Target, a DUF2383 domain-containing protein: MDTDMSTKNDTIRLAGHCDAGCKMAIDSMDQISRYVTDDNLRNVISSSKNRHKDLEQEASGLLNKYGRNEQDPQKMASAFSWLSTEMKMMFKDDNNQIAKIMMNGCNMGIQSISEDINKYSNASSESVSLAKKLVKAEENFMRDLERFL

Starting design, a 66-residue minibinder: GISRESLDGFRRDAERLMREGLRDGWSQAEFQRQVRAAAERNFADPDDYWVTAFSVFLYVIFEAGR

Here is the predicted structure of the unmutated complex.
Amino acid sequence: MDTDMSTKNDTIRLAGHCDAGCKMAIDSMDQISRYVTDDNLRNVISSSKNRHKDLEQEASGLLNKYGRNEQDPQKMASAFSWLSTEMKMMFKDDNNQIAKIMMNGCNMGIQSISEDINKYSNASSESVSLAKKLVKAEENFMRDLERFL
Amino acid sequence: GISRESLDGFRRDAERLMREGLRDGWSQAEFQRQVRAAAERNFADPDDYWVTAFSVFLYVIFEAGR
């Protein structure tokens, strides 16, 4: 019983972090795309966004298996409005700066996901595989961004 | 779940910490410690996955601004 509940709890935590992380990344990429002027950079960001959408659906599916509902997006939308203002101050039509910001996001996302994998050591193999796919997606995105530095 | 009051409290703390950290030249590590402390003040479960996602987003913005 304790082992089974520990696996369920850790799986929910890990899948939840992946789900929330993907949602934040998708929203961030949507917002930052407004400032992108280079078509190649726009395509790299769009490709990464599509990958995050796939992983978000996988994470959401895992959460649904455990009878968990996603957090209400409307509550999160109000938190994002003030962050949108801060982001505008940092973004210019400067593809180099945009690439740096996105690469920092990838690096910090990889660190956060990797910490979660280690912390939720009883999580199901399905959820660990999802988290590792997300790490790989961030690594690939960073590689694609290199040419814009 | 997460209450509106807890989110609002965390948002206010995050705005203050961002301004202070950028003004005072905090390291990324110091900023992260301050954001973690704010999460602990505002949420019963500071390891909640939305709190973590917000925190990481704050870290990215801080790094871009410093």
């Amino acid at each position: 019983m304790d082992t089974d509940m520990s696996t369920k709890n850790d799986t929910i935590r890990l899948a939840g972090h992946c789900d929330a992380g993907c949602k934040m990344a998708i929203d961030s990429m949507d917002q930052i795309s407004r400032y992108v002027t280079d078509d190649n950079l726009r395509n790299v960001i769009s490709s990464s966004k599509n990958r995050h959408k796939d992983l978000e659906q996988e994470a959401s599916g895992l959460l649904n298996k455990y009878g968990r509902n996603e957090q209400d997006p409307q509550k999160m939308a109000s938190a994002f409005s003030w962050l949108s203002t801060e982001m505008k101050m940092m973004f210019k039509d400067d593809n180099n700066q945009i690439a740096k910001i996105m690469m920092n996001g990838c690096n910090m996302g990889i660190q956060s996901i990797s910490e979660d994998i280690n912390k939720y050591s009883n999580a199901s193999s399905e959820s660990v595989s999802l988290a590792k796919k997300l790490v790989k997606a961030e690594e690939n995105f960073m590689r694609d961004l290199e040419r814009f530095l | 779940g997460i209450s509106r009051e807890s989110l609002d409290g965390f948002r206010r703390d995050a705005e203050r910490l961002m301004r202070e950290g950028l003004r005072d030249g905090w390291s990324q590590a110091e900023f992260q410690r301050q954001v973690r402390a704010a999460a602990e003040r505002n949420f019963a479960d500071p390891d909640d996955y939305w709190v973590t996602a917000f925190s990481v987003f704050l870290y990215v913005i801080f790094e871009a601004g410093r």

The site was a largely helical surface, with the target's Ala20, Met24, Phe80, Trp82, Leu83 and Met108 forming a nonpolar patch bordered by Arg13, His17, Lys75 and Lys119. The binder laid helix 3 along this patch and leaned helix 1 against target Lys75 and Trp82, while the loop before helix 3 formed salt bridges to Arg13 and Lys119. All structures and outcomes here were computed, and none came from a binding measurement.

Round 1 tested F54I, which made binding far less likely, by the model. In helix 3 of the binder, Phe54 had rested among target Met24, Met76, Ala79 and Phe80, whereas the isoleucine variant could not be placed reliably. Isoleucine is also hydrophobic, but it branches next to the backbone and may have fitted this helical position poorly.

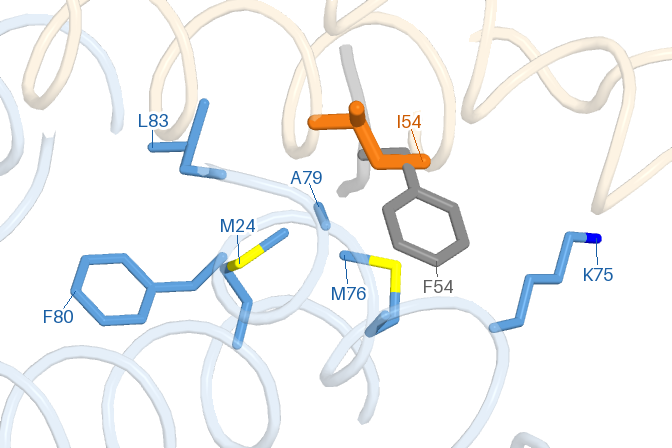
F54I near target Met24, Met76, Ala79 and Phe80, with the old side chain gray, the new one orange and target residues blue. The close-ups each come from a single predicted structure, whose polar contacts are dashed; the discussion ignores those that don't recur across predictions.

In round 2, I2L left the design far less likely to bind in the prediction. Ile2, in the binder's N-terminal loop, had hydrogen-bonded to target Lys75 through its backbone. Leucine could in principle do the same, so that contact did not explain why the variant lacked a dependable pose.

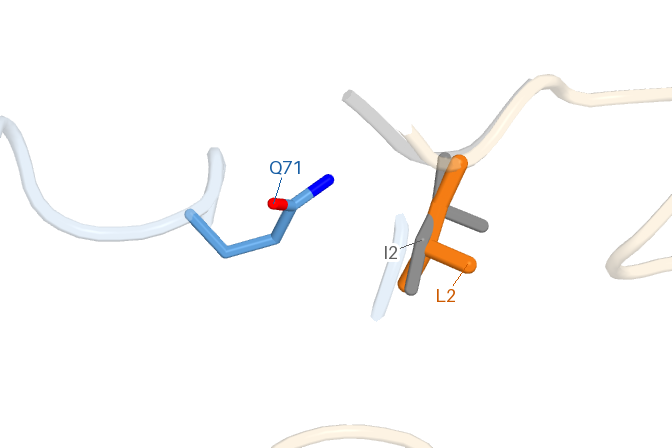
I2L, laid onto the earlier design's pose, with target Gln71.

Round 3 brought L58E, and the model judged binding far less likely. The binder's Leu58, in helix 3, had lain against target Trp82, and no trustworthy complex emerged with glutamate. A carboxylate would probably pay a penalty for shedding water beside that indole ring.

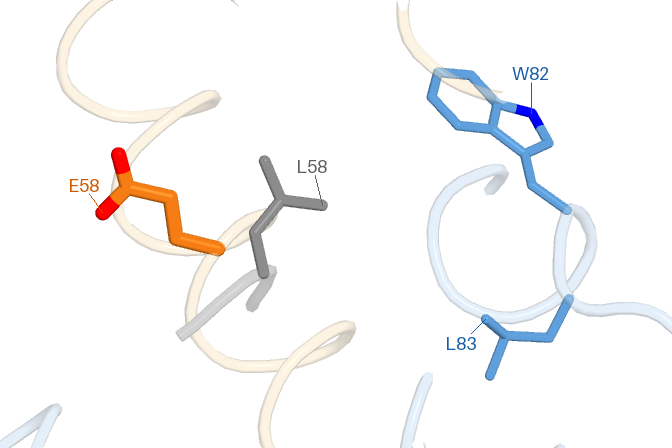
L58E beside target Trp82 and Leu83.

With Y49N in round 4, the predicted chance of binding fell steeply. Tyr49, at the start of binder helix 3, had covered target Gly16, His17 and Ala20. The variant's placement was uncertain, but a small polar amide may have been a poor cover for this shallow surface.

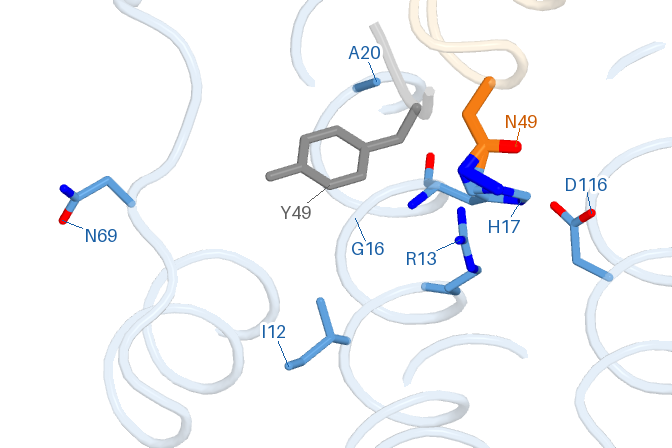
Y49N with target Gly16, His17 and Ala20.

Round 5 tried Y49L at the same position, and this too was far less likely to bind, by the model. No reliable arrangement replaced the tyrosine's contacts with target Gly16, His17 and Ala20. Nonpolar character alone was apparently insufficient, which suggested that shape or backbone preference mattered here.

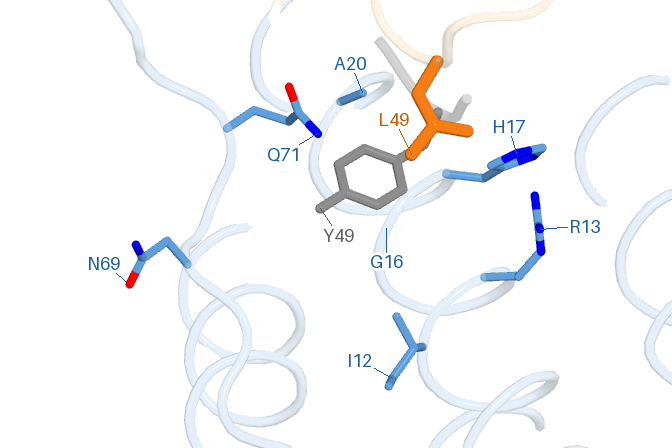
Y49L near target Arg13, Gly16, His17 and Ala20.

The substitution in round 6, R4Q, made the design more likely to bind, by the model. Arg4 in binder helix 1 had hydrogen-bonded to target Ser78, and Gln4 did likewise, so the contacts offered no clear cause. Removing a positive charge near target Lys75 may have eased repulsion while keeping a polar partner for the serine. The R4Q design replaced the start as the incumbent.

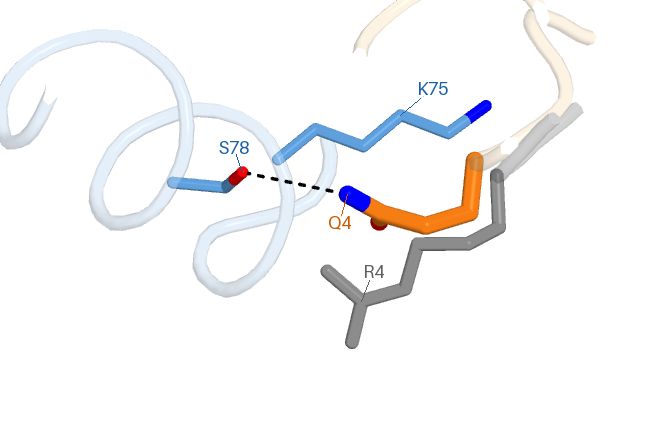
R4Q with target Lys75 and Ser78.

Round 7 added V56T, and binding was computed to be far less likely than for the incumbent. Val56, midway along binder helix 3, had pressed against target Met108, while the threonine variant found no convincing position. The two side chains are nearly the same shape, so the likely cost was a hydroxyl where a methyl group had met the methionine.

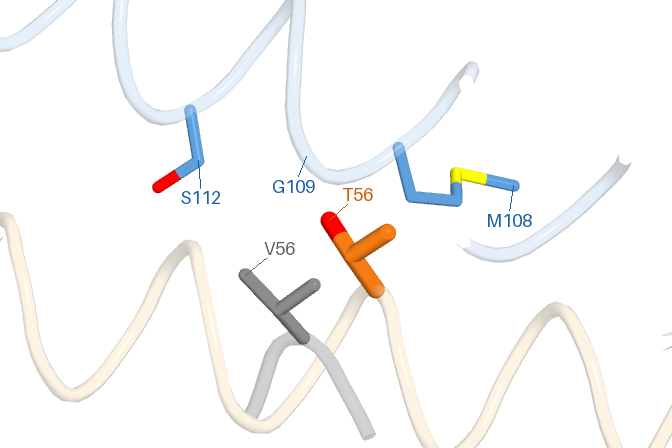
V56T, overlaid on the earlier design's pose, with target Met108, Gly109 and Ser112.

I2Y, in round 8, was far less likely to bind according to the model. In the incumbent, binder Ile2 both touched target Lys75 and held it by a backbone hydrogen bond. Tyrosine left the complex poorly defined. Since leucine had also fared badly, isoleucine's particular shape may have helped to set this loop.

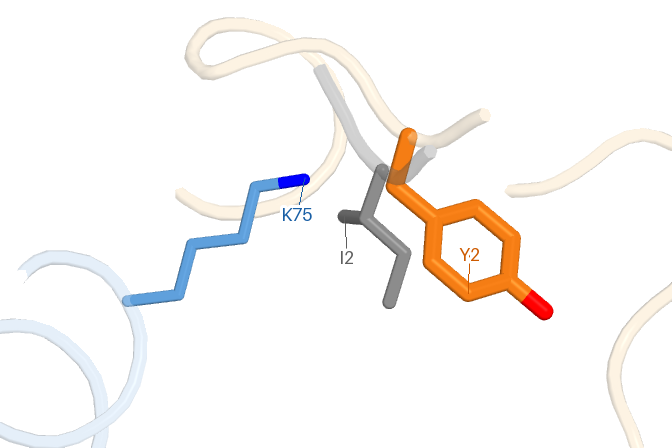
I2Y, superimposed on the earlier design's pose, beside target Lys75.

Round 9 examined W50V, which lowered the modelled likelihood of binding. Trp50 in binder helix 3 had spanned target Ala20, Lys23, Gln71 and Met76, whereas valine reached only Met76. A hydrogen bond appeared between binder Glu15 and target Trp82, but in this background it apparently did not make up for the indole's broad coverage.

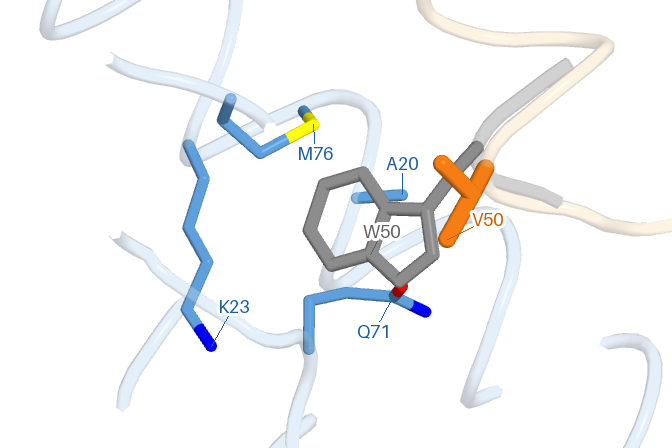
W50V among target Ala20, Lys23, Gln71 and Met76.

After T52S in round 10, the design was about as likely to bind as before, by the model. Thr52 in binder helix 3 had sat against target His17, which serine only grazed. Binder Glu15 gained a hydrogen bond to target Trp82, while binder Gln28 left target Met108 and binder Asp47 lost its backbone bond to His17. The threonine methyl seemed to matter little, and the substitution was not kept.

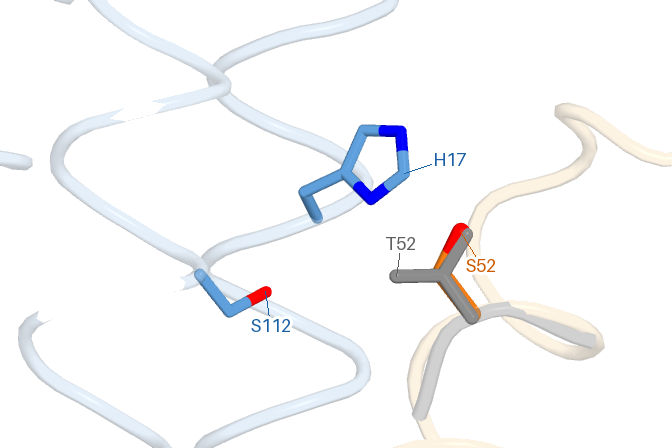
T52S with target His17 and Ser112.

Round 11 introduced W50P, and predicted binding became far less likely. The binder's tryptophan had reached target Ala20, Lys23, Gln71 and Met76, but with proline no credible complex was obtained. Beyond losing the indole, as valine had, proline removed a backbone NH and may have distorted helix 3 at this point.

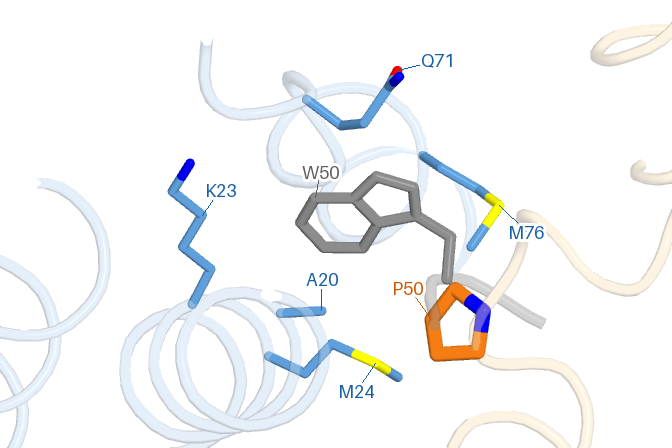
W50P near target Ala20, Lys23, Met24, Gln71 and Met76.

For D45Q in round 12, the model gave a far lower chance of binding. Asp45, in the binder loop before helix 3, had formed a salt bridge with target Arg13. Glutamine can hydrogen-bond but carries no charge, and the variant's uncertain placement suggested that the ion pair helped anchor this edge of the interface.

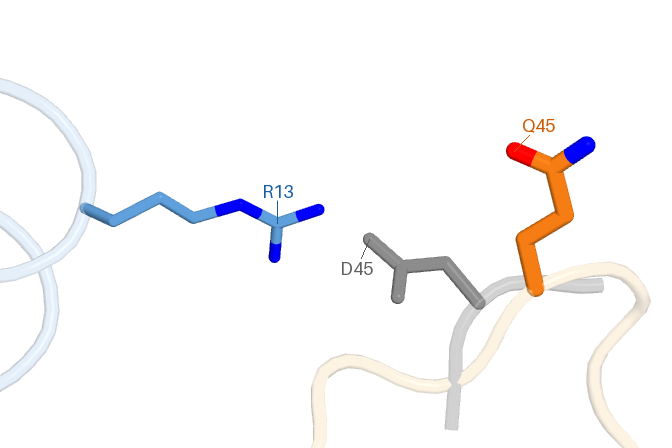
D45Q, laid onto the earlier design's pose, with target Arg13.

Round 13 made Q32M in binder helix 2, a variant less likely to bind, by the model. Gln32 had only brushed target Met108, and methionine kept no consistent contact with the target. The binder's Gln28 and Glu63 also lost touch with Met108, so the cost may have come indirectly, through shifted neighbours.

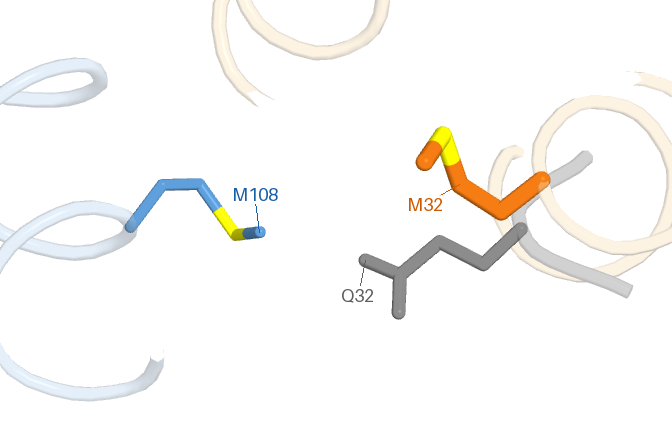
Q32M with target Met108.

In round 14, F54E raised the predicted likelihood of binding. The incumbent's Phe54 had contacted target Met24, Ala79, Phe80 and Trp82, of which glutamate kept only Met24. Binder Met18 newly met target Met87, while binder Gln28 left target Met108, and the backbone bonds from binder Ile2 to target Lys75 and from binder Asp47 to target Arg13 disappeared.

These changes, mostly losses, did not readily explain the gain. Unlike isoleucine, glutamate is unbranched near the backbone and comfortable in a helix, and it may have laid its methylenes on Met24 with its charge toward solvent. R4Q+F54E became the incumbent.

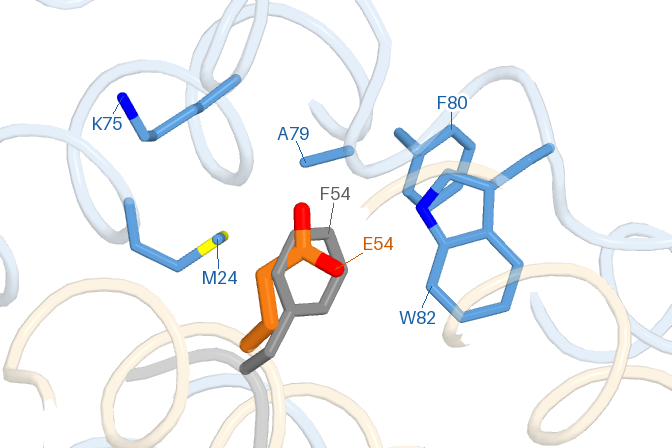
F54E among target Met24, Lys75, Ala79, Phe80 and Trp82.

Round 15 tested Y49P, and the result was more likely to bind, by the model. In the incumbent, Tyr49 had lain on target Gly16, His17, Ala20 and Glu70, with a hydrogen bond to Glu70. Proline retained Gly16 and His17, and binder Asp47 regained its backbone bond to target Arg13. Proline often suits the first turn of a helix, and it may have steadied helix 3 and the preceding loop in a way asparagine and leucine could not, although those were tried in the starting design. R4Q+F54E+Y49P was carried forward.

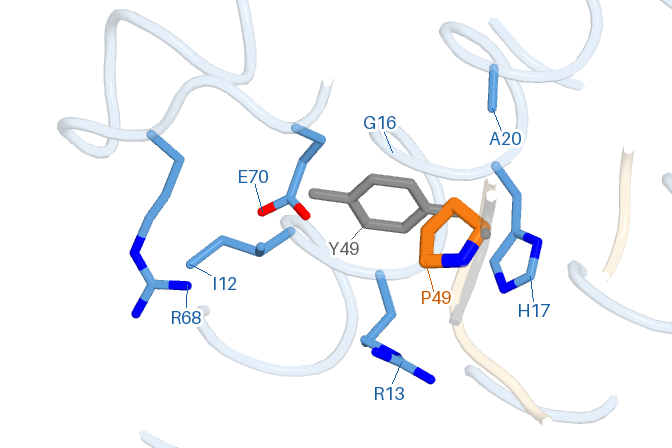
Y49P with target Arg13, Gly16, His17, Ala20 and Glu70.

L7W, in round 16, left the computed chance of binding essentially unchanged. Leu7 in binder helix 1 had touched target Met76, whereas tryptophan lay against Lys75, and binder Glu54 lost contact with target Met24. The larger ring seemed to trade one loop contact for another without net benefit, and the incumbent stood.

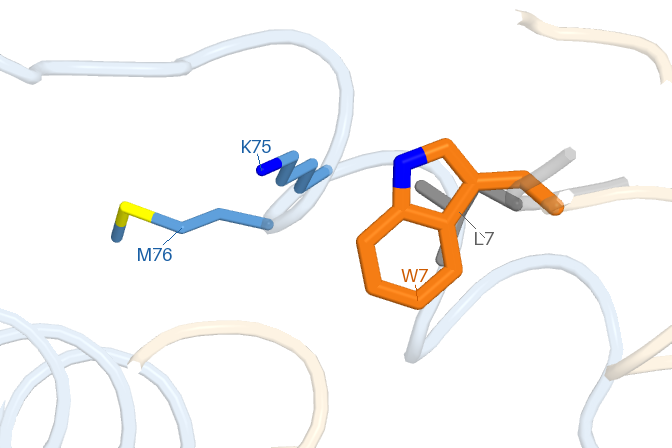
L7W beside target Lys75 and Met76.

Round 17 applied W50V to the current incumbent, and the model found binding about equally likely. Binder Trp50 had contacted target Ala20, Lys23, Met24, Gln71 and Met76. Valine held Gln71 as well as Met76 this time. With Pro49 and Glu54 in the binder, the interface may have depended less on the indole than in round 9, an example of a substitution's cost varying with its background. Trp50 was retained.

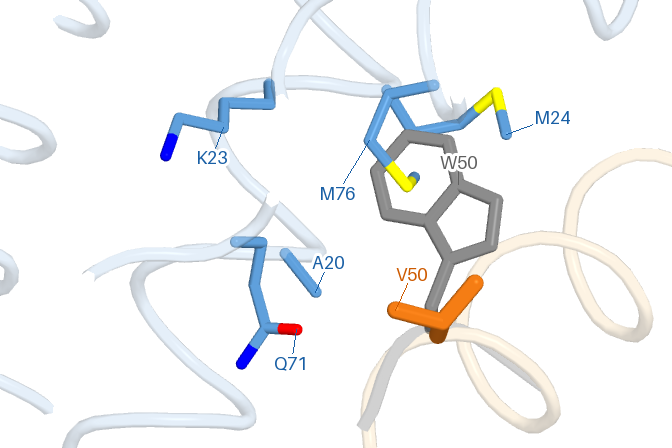
W50V with target Ala20, Lys23, Met24, Gln71 and Met76.

In round 18, A53M made the design far less likely to bind, by the model. Ala53 in binder helix 3 had fitted against target Ala20 and Met24. Methionine kept both and reached Gly21, and binder Ile61 gained a contact with target Phe91. The added contacts did not account for the drop, but a long side chain may have crowded a spot where the binder and target helices approached closely.

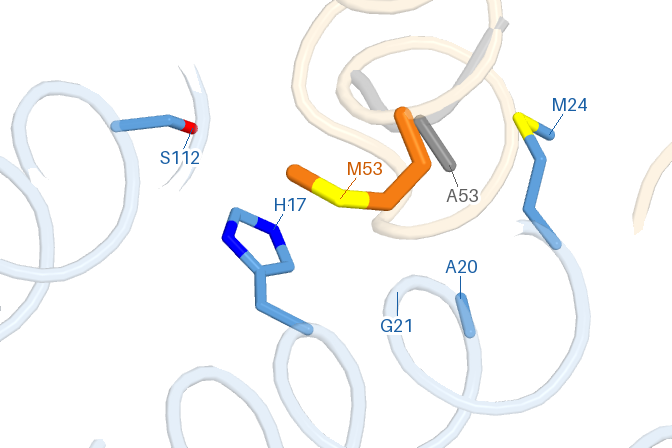
A53M against target Ala20, Gly21 and Met24.

The best design overall was R4Q+Y49P+F54E, predicted to be far more likely to bind than the start: GISQESLDGFRRDAERLMREGLRDGWSQAEFQRQVRAAAERNFADPDDPWVTAESVFLYVIFEAGR

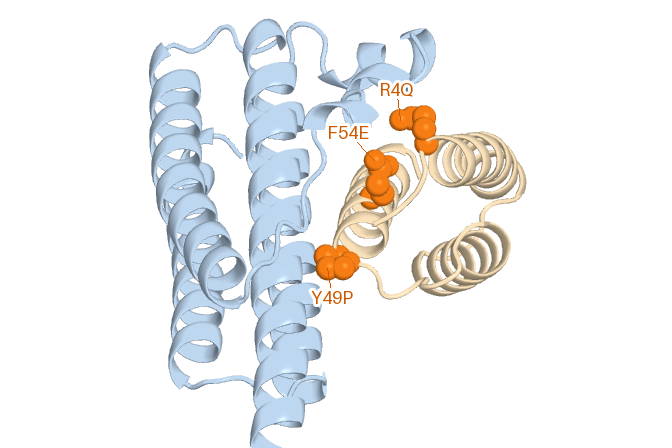
The whole final complex, with the target pale blue, the binder pale orange and the side chains that differ from the start as orange spheres.

The predictions favored a binder whose helix 3 carried the interface on a mostly nonpolar face. That meant a small Ala53 against target Ala20 and Met24, Val56 against target Met108, and Leu58 against target Trp82. The binder's Phe57, Tyr59, Val60, Ile61 and Ala64 extended this face but were never varied. At binder position 49, proline was preferred to tyrosine, and at 54 glutamate was preferred to phenylalanine. Binder Trp50 gave broad coverage, though valine did about as well once those two substitutions were present.

Around the edge, the model favored an acidic Asp45 opposite target Arg13, a neutral polar Gln4, isoleucine at position 2 and glutamine at 32, and the binder's Asp47 kept its salt bridge to target Lys119. Serine at binder position 52 and tryptophan at 7 were tolerated without gain. The changes to avoid, by prediction, were bulk at 53, a hydroxyl at 56, a carboxylate at 58, loss of the charge at 45, isoleucine at 54, proline at 50, asparagine or leucine at 49, methionine at 32, and leucine or tyrosine at 2.